# Nanobody design against a Streptosporangium XRE-family regulator

The target is a transcriptional regulator with an XRE-family HTH domain from Streptosporangium, possibly just one domain of the protein.

Target sequence: MTHLMKRLDEHRRSQGITLVVVAGQLGTYKSTLSKWSSGSDSPLFHRAVAYASAVNARIVLPHQGRVLAEGLDIVDALPDLRRFVGAPYRRMAARVGLHYKTLETFEARTGPRYLSTVEMYAAGLGLSLGMLPAVELAVAP

Starting nanobody, numbered sequentially along the chain: QVQLQESGGGLVQAGGSLRLSCAASGSISSFYIMTWYRQAPGKQREWVATMLIGFPPKYASSVEGRFTLSRDNAKNTVYLQMNSLKPEDTAVYYCNLIQRVRQYWGQGTQVTVSS

The predicted pose of the binder on its target:
């Protein structure tokens, strides 16, 4: 599995943005953000999206050179994509070493999901989350 | 919530062309699946074509080569270009949008192909 929060931390450093600034924007502590980047803890997905925004990045679901979904839309895009391609839970679960009920429960629940769970679901479809820099707004001439 | 508005239907002679539009408004996801269905009087609703970003469009065999999907992401609009129309294409055409684990339907637009 790709460590998305580590990549976001590397991007943050390249932008010259301190963990103090990101922690302030997210209403959390530097130590919490460090645990996300090291992989010792997984954030809720919406907090990972907020982190990306705070460092001028986007979390995306890429496929064959296109962005299928981005940001918070990814959580609900994954079940729609599974149904569109006809992927059964048992095949997905086998790919990532999970019991198929874990994936079934993901679709049945409402509310927030952990980043790790979103990553696992995507991996079951043969996809990986990525990050891109924020798109620069066009400047009128 | 999402609202869908079809347009572009009408009466056309066999061999003619029409372009249907489905415009989505409201809270539109960055990811959505757009499908056209059609229903002739007294018949079951029939799948026509499906568009998903990042995948080739899919078409029913009865329309492949004659119908073409295209998409304008800035306007959240999908188009169905219908060429070489036949009387058997006569139906009410419905657009369907799937996003955020929900389905939405338009009201339909009538297409009538006279011989």
């Amino acid at each position: 599995m790709t460590h998305l929060m580590k990549r976001l931390d590397e991007h943050r450093r390249s932008q010259g943005i301190t963990l103090v600034v990101v922690a302030g924007q997210l209403g959390t502590y530097k130590s919490t953000l460090s645990k996300w980047s090291s992989g010792s803890d997984s954030p809720l997905f919406h907090r990972a999206v907020a982190y990306a925004s705070a460092v001028n990045a986007r979390i995306v679901l890429p496929h064959q050179g296109r962005v299928l979904a981005e940001g918070l839309d990814i959580v609900d895009a994954l079940p729609d994509l599974r149904r569109f391609v006809g992927a059964p839970y048992r095949r997905m679960a086998a790919r990532v070493g999970l019991h198929y009920k874990t994936l079934e429960t993901f679709e049945a629940r409402t509310g927030p999901r952990y980043l790790s769970t979103v990553e696992m679901y995507a991996a079951g479809l043969g996809l990986s989350l990525g990050m891109l820099p924020a798109v620069e707004l066009a400047v009128a001439p | 919530q999402v609202q869908l508005q079809e347009s572009g239907g009408g009466l056309v002679q066999a061999g003619g062309s029409l372009r249907l539009s489905c415009a989505a408004s409201g809270s539109i996801s960055s990811f959505y699946i757009m499908t056209w269905y059609r229903q002739a009087p007294g018949k079951q609703r029939e799948w026509v074509a499906t568009m998903l970003i990042g995948f080739p469009p899919k078409y029913a065999s009865s329309v492949e080569g004659r119908f073409t999907l295209s998409r304008d992401n800035a306007k959240n609009t999908v188009y169905l270009q219908m060429n070489s129309l036949k009387p058997e294409d006569t139906a009410v055409y419905y657009c369907n949008l799937i996003q955020r684990v929900r389905q939405y339907w338009g009201q339909g637009t009538q297409v009538t192909v006279s011989s």

All structures and outcomes here are computed, with each effect inferred by comparing predicted interfaces rather than measured.

## I98Y

Relative to the starting design, I98Y seems to disfavor complex formation in the prediction. I98, in CDR3, rests against the target's helical residue D80. With tyrosine, the nanobody has no reliable placement, perhaps because the ring is too bulky for this spot. The starting design remains the template, the best design so far.

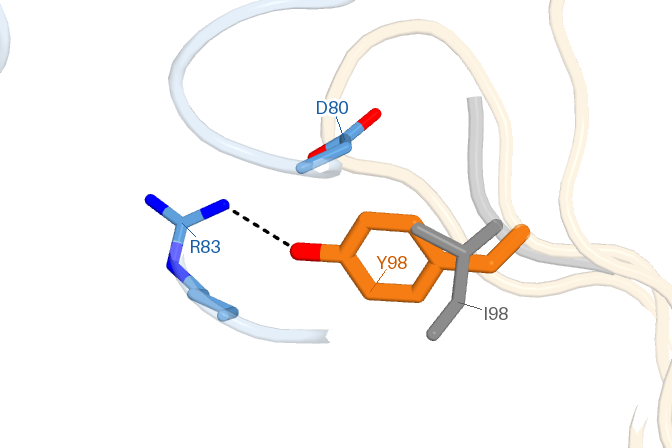
I98Y near target D80 and R83, with the old side chain in gray, the new one in orange and target residues in blue. Only one of the repeated predictions is pictured each time, with dashes for its possible hydrogen bonds; some don't hold up in repeat predictions, and the text doesn't count them.

## I98V

Per the model, I98V probably boosts affinity. Valine keeps the contact with target D80 while being one carbon smaller. Together with the tyrosine result, this suggests that a compact side chain fits best here. V98 enters the template.

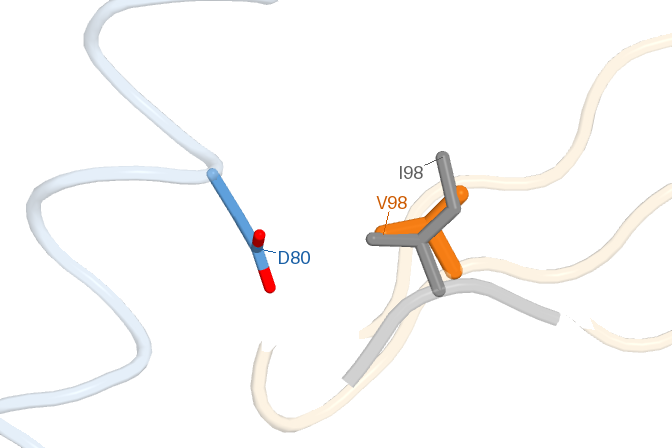
I98V beside target D80.

## L52A

The predicted outcome of L52A for target engagement is an improvement. This CDR2 position touches target F84 as either leucine or alanine. After the swap, the nanobody's I53 gains contact with target L68, and its F55 with target V85. Trimming the side chain may let the loop settle closer to this hydrophobic surface. A52 is kept.

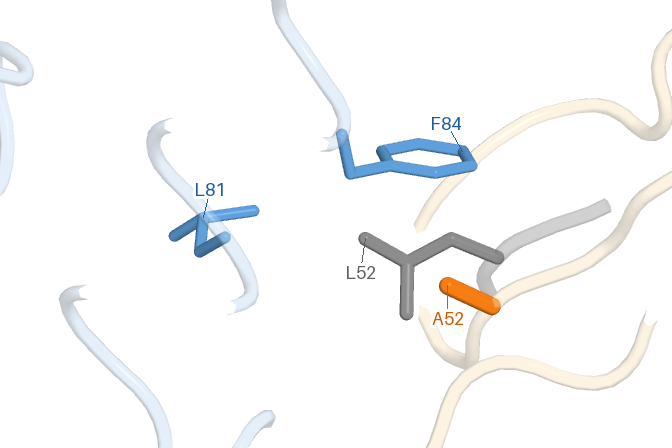
L52A with target L81 and F84.

## T50M + K58T

For T50M + K58T, the computed binding verdict is strongly unfavorable. In CDR2, M50 lies against target F84 much as threonine does. K58, however, both touches F84 and hydrogen-bonds to its backbone, whereas the shorter T58 makes no lasting contact. The nanobody's S30 also loses its bond to the backbone of target E70. Losing lysine's reach is a plausible cause, though the swaps are tested together. Neither is kept.

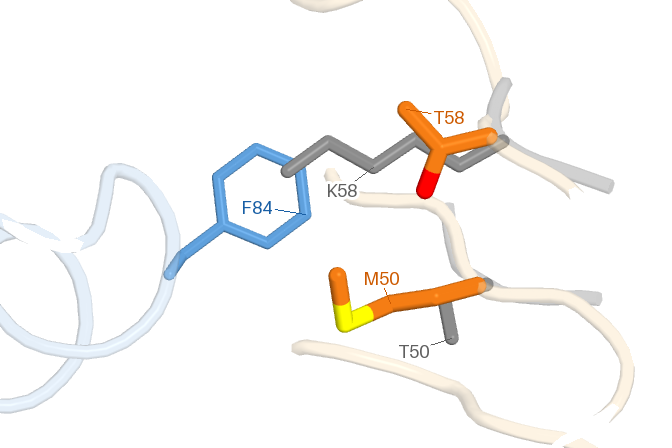
T50M + K58T around target F84.

## F31L

When F31L is introduced, the modelled complex is about as tight as before. F31, in CDR1, spans the target's strand residues L68 and A69 and helix residues A77, D80 and L81. Leucine retains L68 and L81 and adds a backbone-to-backbone hydrogen bond with L68, while the neighboring S30 loses its bonds to target E70 and D73. Gains and losses may cancel, and the template keeps F31.

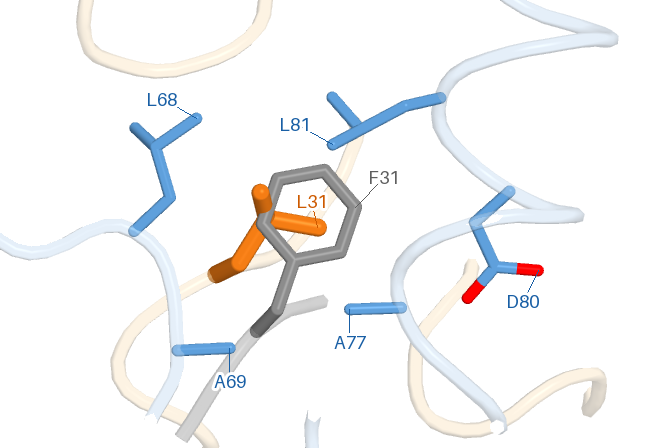
F31L among target L68, A69, A77, D80 and L81.

## F55I

Compared with the template, F55I is predicted to disfavor complex formation. The CDR2 phenylalanine covers target H63, L68, L81, F84 and V85, but isoleucine reaches only F84. The nanobody's I53 also loses contact with target R66. A broad aromatic ring appears to bridge strand and helix in a way that the smaller, branched side chain cannot. F55 stays.

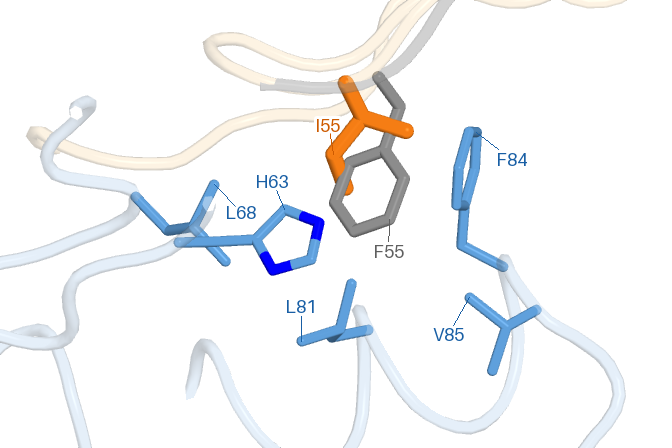
F55I with target H63, L68, L81, F84 and V85.

## R100N

According to the model, R100N probably lowers affinity sharply. R100, in CDR3, forms a salt bridge with target D73. Asparagine preserves the contact with target D76 and the bond from its own backbone to target D80, but it is short and uncharged, and the salt bridge disappears. So do the bonds from the nanobody's S30 to target E70 and D73. This acidic face seems to need the long, positive side chain, and R100 is retained.

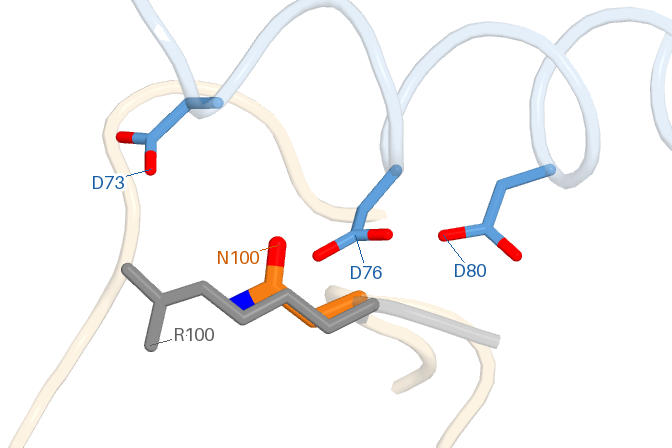
R100N facing target D73, D76 and D80.

## S29V + V101T

The computed result of S29V + V101T is better engagement of the target. In CDR1, S29 only grazes target D73 in the current template, whereas valine sits against it. In CDR3, T101 repeats valine's contact with target D76 and its backbone bond to D80, adding a hydroxyl that may suit these acidic surroundings. The gain comes even though the nanobody's S30 loses its bonds to target E70 and D73. Neither swap can be credited alone, and both join the template.

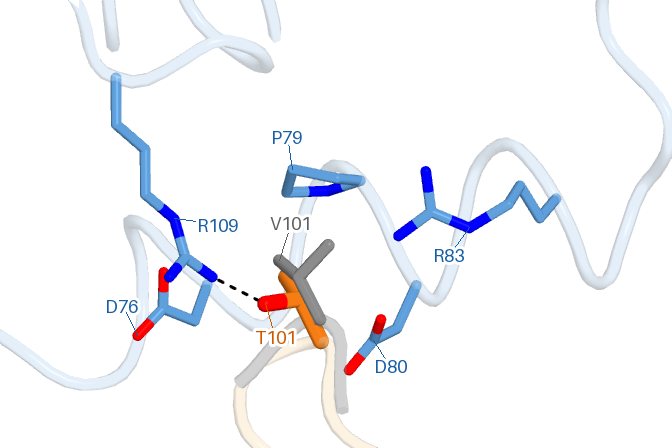
V101T with target D76, P79, D80, R83 and R109.

## F31V + G54L + V98T + R100N

Looking at F31V + G54L + V98T + R100N, the predicted verdict is very unfavorable. The nanobody no longer settles into a dependable position. The swaps shrink the CDR1 ring, add bulk where G54 skims target H63, R66 and L68, put a polar group against target D80, and remove the arginine that pairs with target D73. R100N is already costly alone, so the share of the others is unknown. All are dropped.

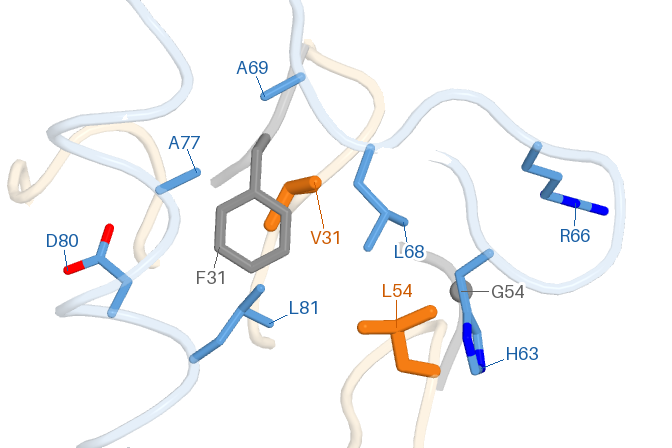
F31V + G54L with target H63, R66, L68, A69, A77, D80 and L81.

## F31L with V29 and T101 in place

With F31L in this template, the predicted complex is essentially no different. Leucine again forms a backbone-to-backbone bond with target L68, and touches A77 and L81, while giving up the ring's packing against L68 and D80. The nanobody's K58 gains a bond to the backbone of target V85, and its V29 leaves target D73. Leucine looks like an even trade, so F31 remains.

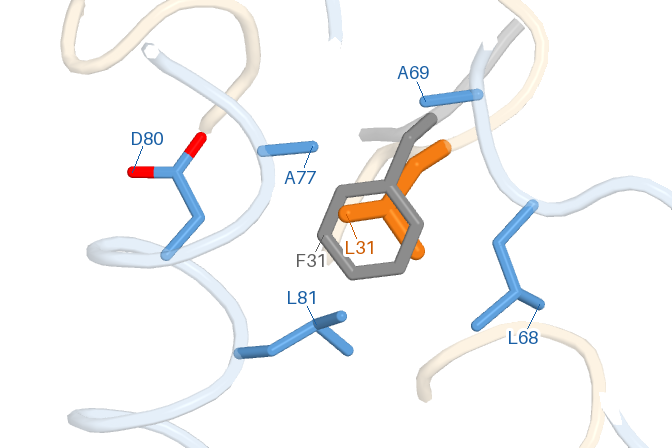
F31L beside target L68, A69, A77, D80 and L81.

## Q99K

Relative to the template, Q99K seems to strongly disfavor the modelled complex. Both glutamine and lysine at this CDR3 position only brush target D80, so the added charge yields no salt bridge. The nanobody's F55 gains contact with target V85, and its V29 loses target D73. These small shifts do not explain so large a drop. Q99 stays.

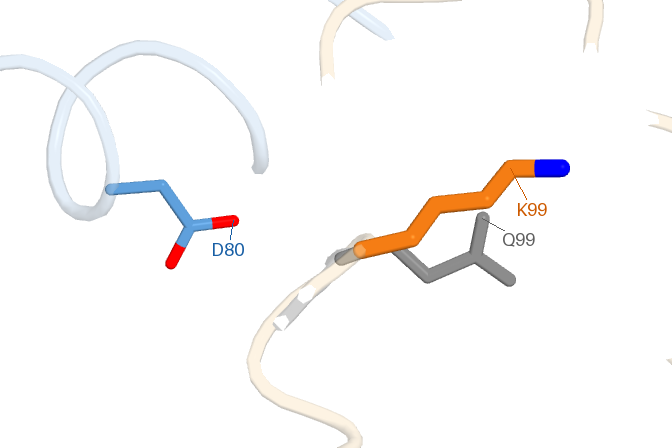
Q99K near target D80.

## F31I + F55L

Per the model, F31I + F55L probably reduces affinity greatly. In the template, both rings lie against target L68 and L81, with F31 extending to A77 and D80, and F55 to H63 and F84. Without them, no trustworthy binding arrangement emerges. Smaller aliphatic side chains may leave this shared patch underfilled, although neither swap is tested alone. The template is unchanged.

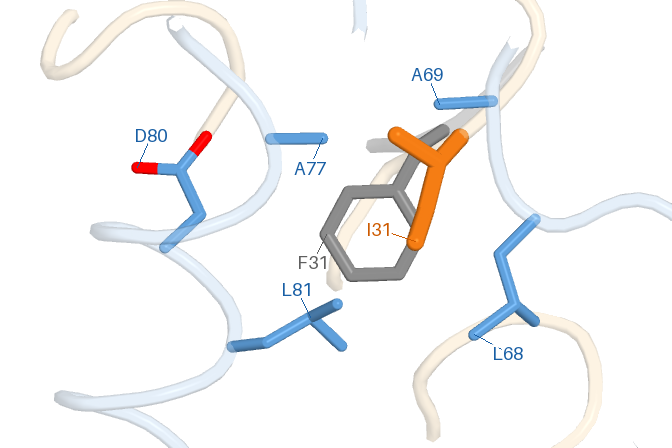
F31I with target L68, A69, A77, D80 and L81.

## S30L

S30L brings a predicted improvement in target engagement. In the current template, this CDR1 serine hydrogen-bonds to the backbone of target L68. Leucine gives up that bond and nestles against target V67 and L68. Covering these nonpolar strand residues is probably worth more than the serine's bond, whose partner varies between designs. L30 is carried forward.

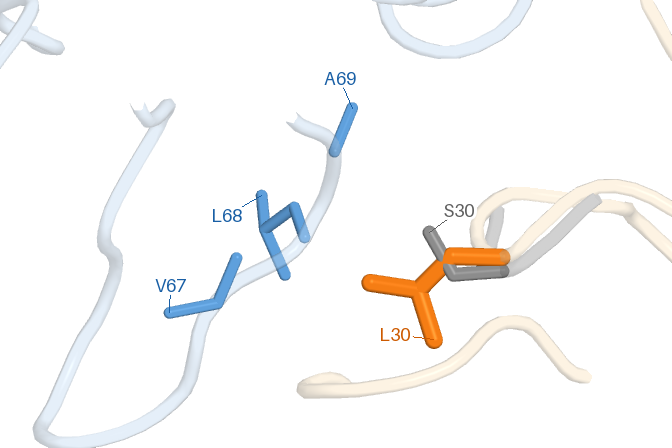
S30L along target V67, L68 and A69.

## F31R + G54M

For F31R + G54M, the modelled binding verdict is heavily unfavorable. The prediction cannot place this variant with any certainty. Arginine puts a charge where F31 meets the target's nonpolar L68, A77 and L81. Methionine adds bulk where G54 passes close to target H63, Q64, R66 and L68. Either could disrupt the fit, and neither is kept.

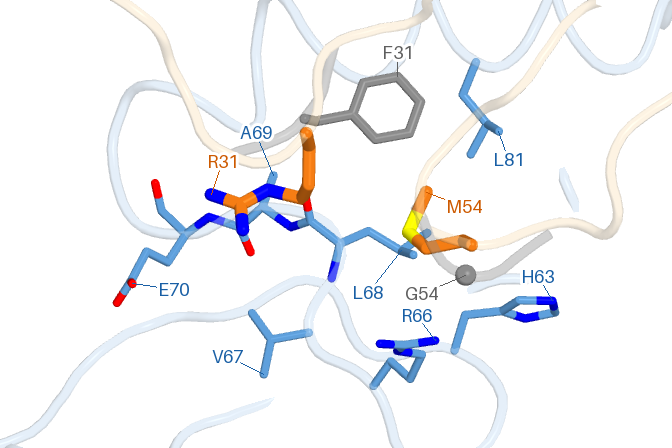
F31R + G54M laid onto the earlier design's pose, with target H63, R66, V67, L68, A69, E70 and L81.

## K58M

When K58M is introduced, the complex is predicted to be much weaker. K58 lies along target F84 and donates a hydrogen bond to its backbone, whereas the methionine variant has no credible docked position. Methionine is similar in length but lacks the charged, hydrogen-bonding tip, which suggests that reach alone is not enough. The template keeps K58.

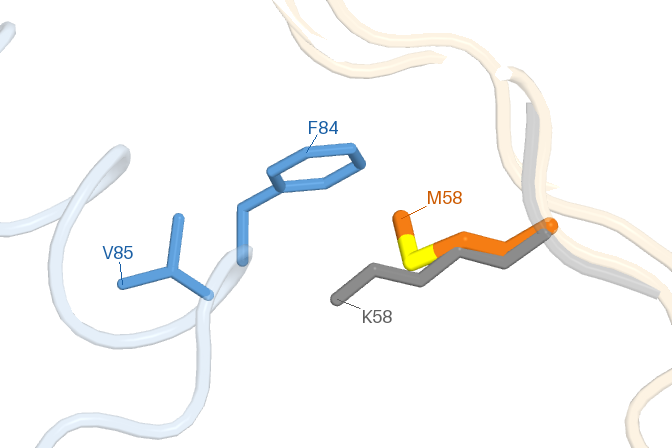
K58M laid onto the earlier design's pose, beside target F84 and V85.

## I33V + T50K + I53R + K58R

Against the template, I33V + T50K + I53R + K58R seems to favor complex formation in the model. In CDR1, V33 keeps isoleucine's contact with target F84 but lets go of D80. K50 still touches F84 and now bonds to its backbone. R58 lies against target F84 and V85, with the hydrogen bond from this position shifting to the V85 backbone.

R53 keeps the contact with target L68, adds one with R66 and bonds to the V67 backbone, despite bringing its positive charge close to that of R66. Long donors reaching the target's backbone may account for the gain, but no swap is isolated. All four are kept.

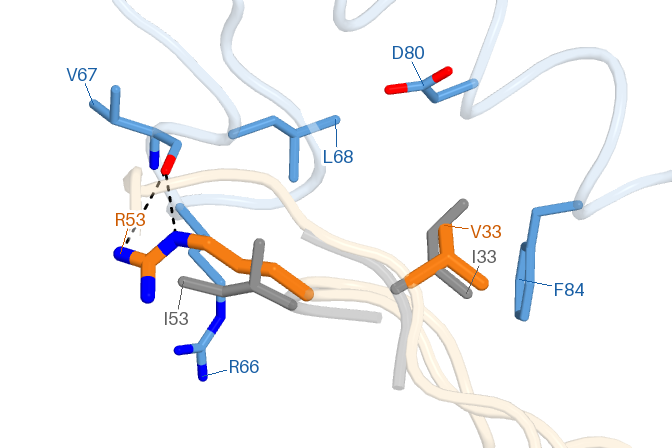
I53R + I33V with target R66, V67, L68, D80 and F84.

## Final design and what the target favors

The best design carries S29V + S30L + I33V + T50K + L52A + I53R + K58R + I98V + V101T. It is predicted to bind far better than the starting nanobody, and its interface is modelled with confidence.

Final sequence: QVQLQESGGGLVQAGGSLRLSCAASGSIVLFYVMTWYRQAPGKQREWVAKMARGFPPRYASSVEGRFTLSRDNAKNTVYLQMNSLKPEDTAVYYCNLVQRTRQYWGQGTQVTVSS

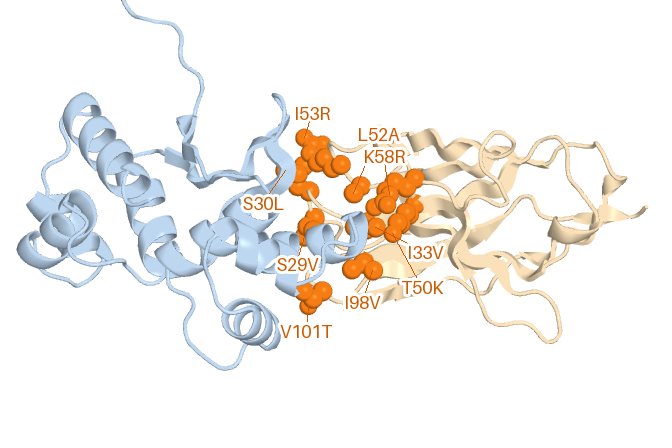
The whole final complex, with the target in pale blue, the binder in pale orange and side chains that differ from the start as orange spheres.

The predictions favor hydrophobic coverage of the target's strand and adjoining helix, especially V67, L68, L81 and F84. On the nanobody, this means leucine at 30, phenylalanine at 55, and phenylalanine or leucine at 31. Compact side chains do well at 52, against target F84, and at 98, against target D80.

Around this core, the models favor long, positive hydrogen-bond donors. The nanobody's R100 pairs with target D73, and its lysine or arginine at 58 reaches the backbone of target F84 or V85. K50 and R53 also bond to the target's backbone, though they are supported only as part of a group. The backbone of nanobody positions 100 and 101 holds on to target D80.

The predictions argue against tyrosine at 98, isoleucine at 55, and removing the charged tip at 58 or 100. Extra positive charge is not a general remedy, as Q99K shows. Bulk at 54 and valine, isoleucine or arginine at 31 occur only in combinations that fare poorly, so they call for caution even though their individual effects are unknown.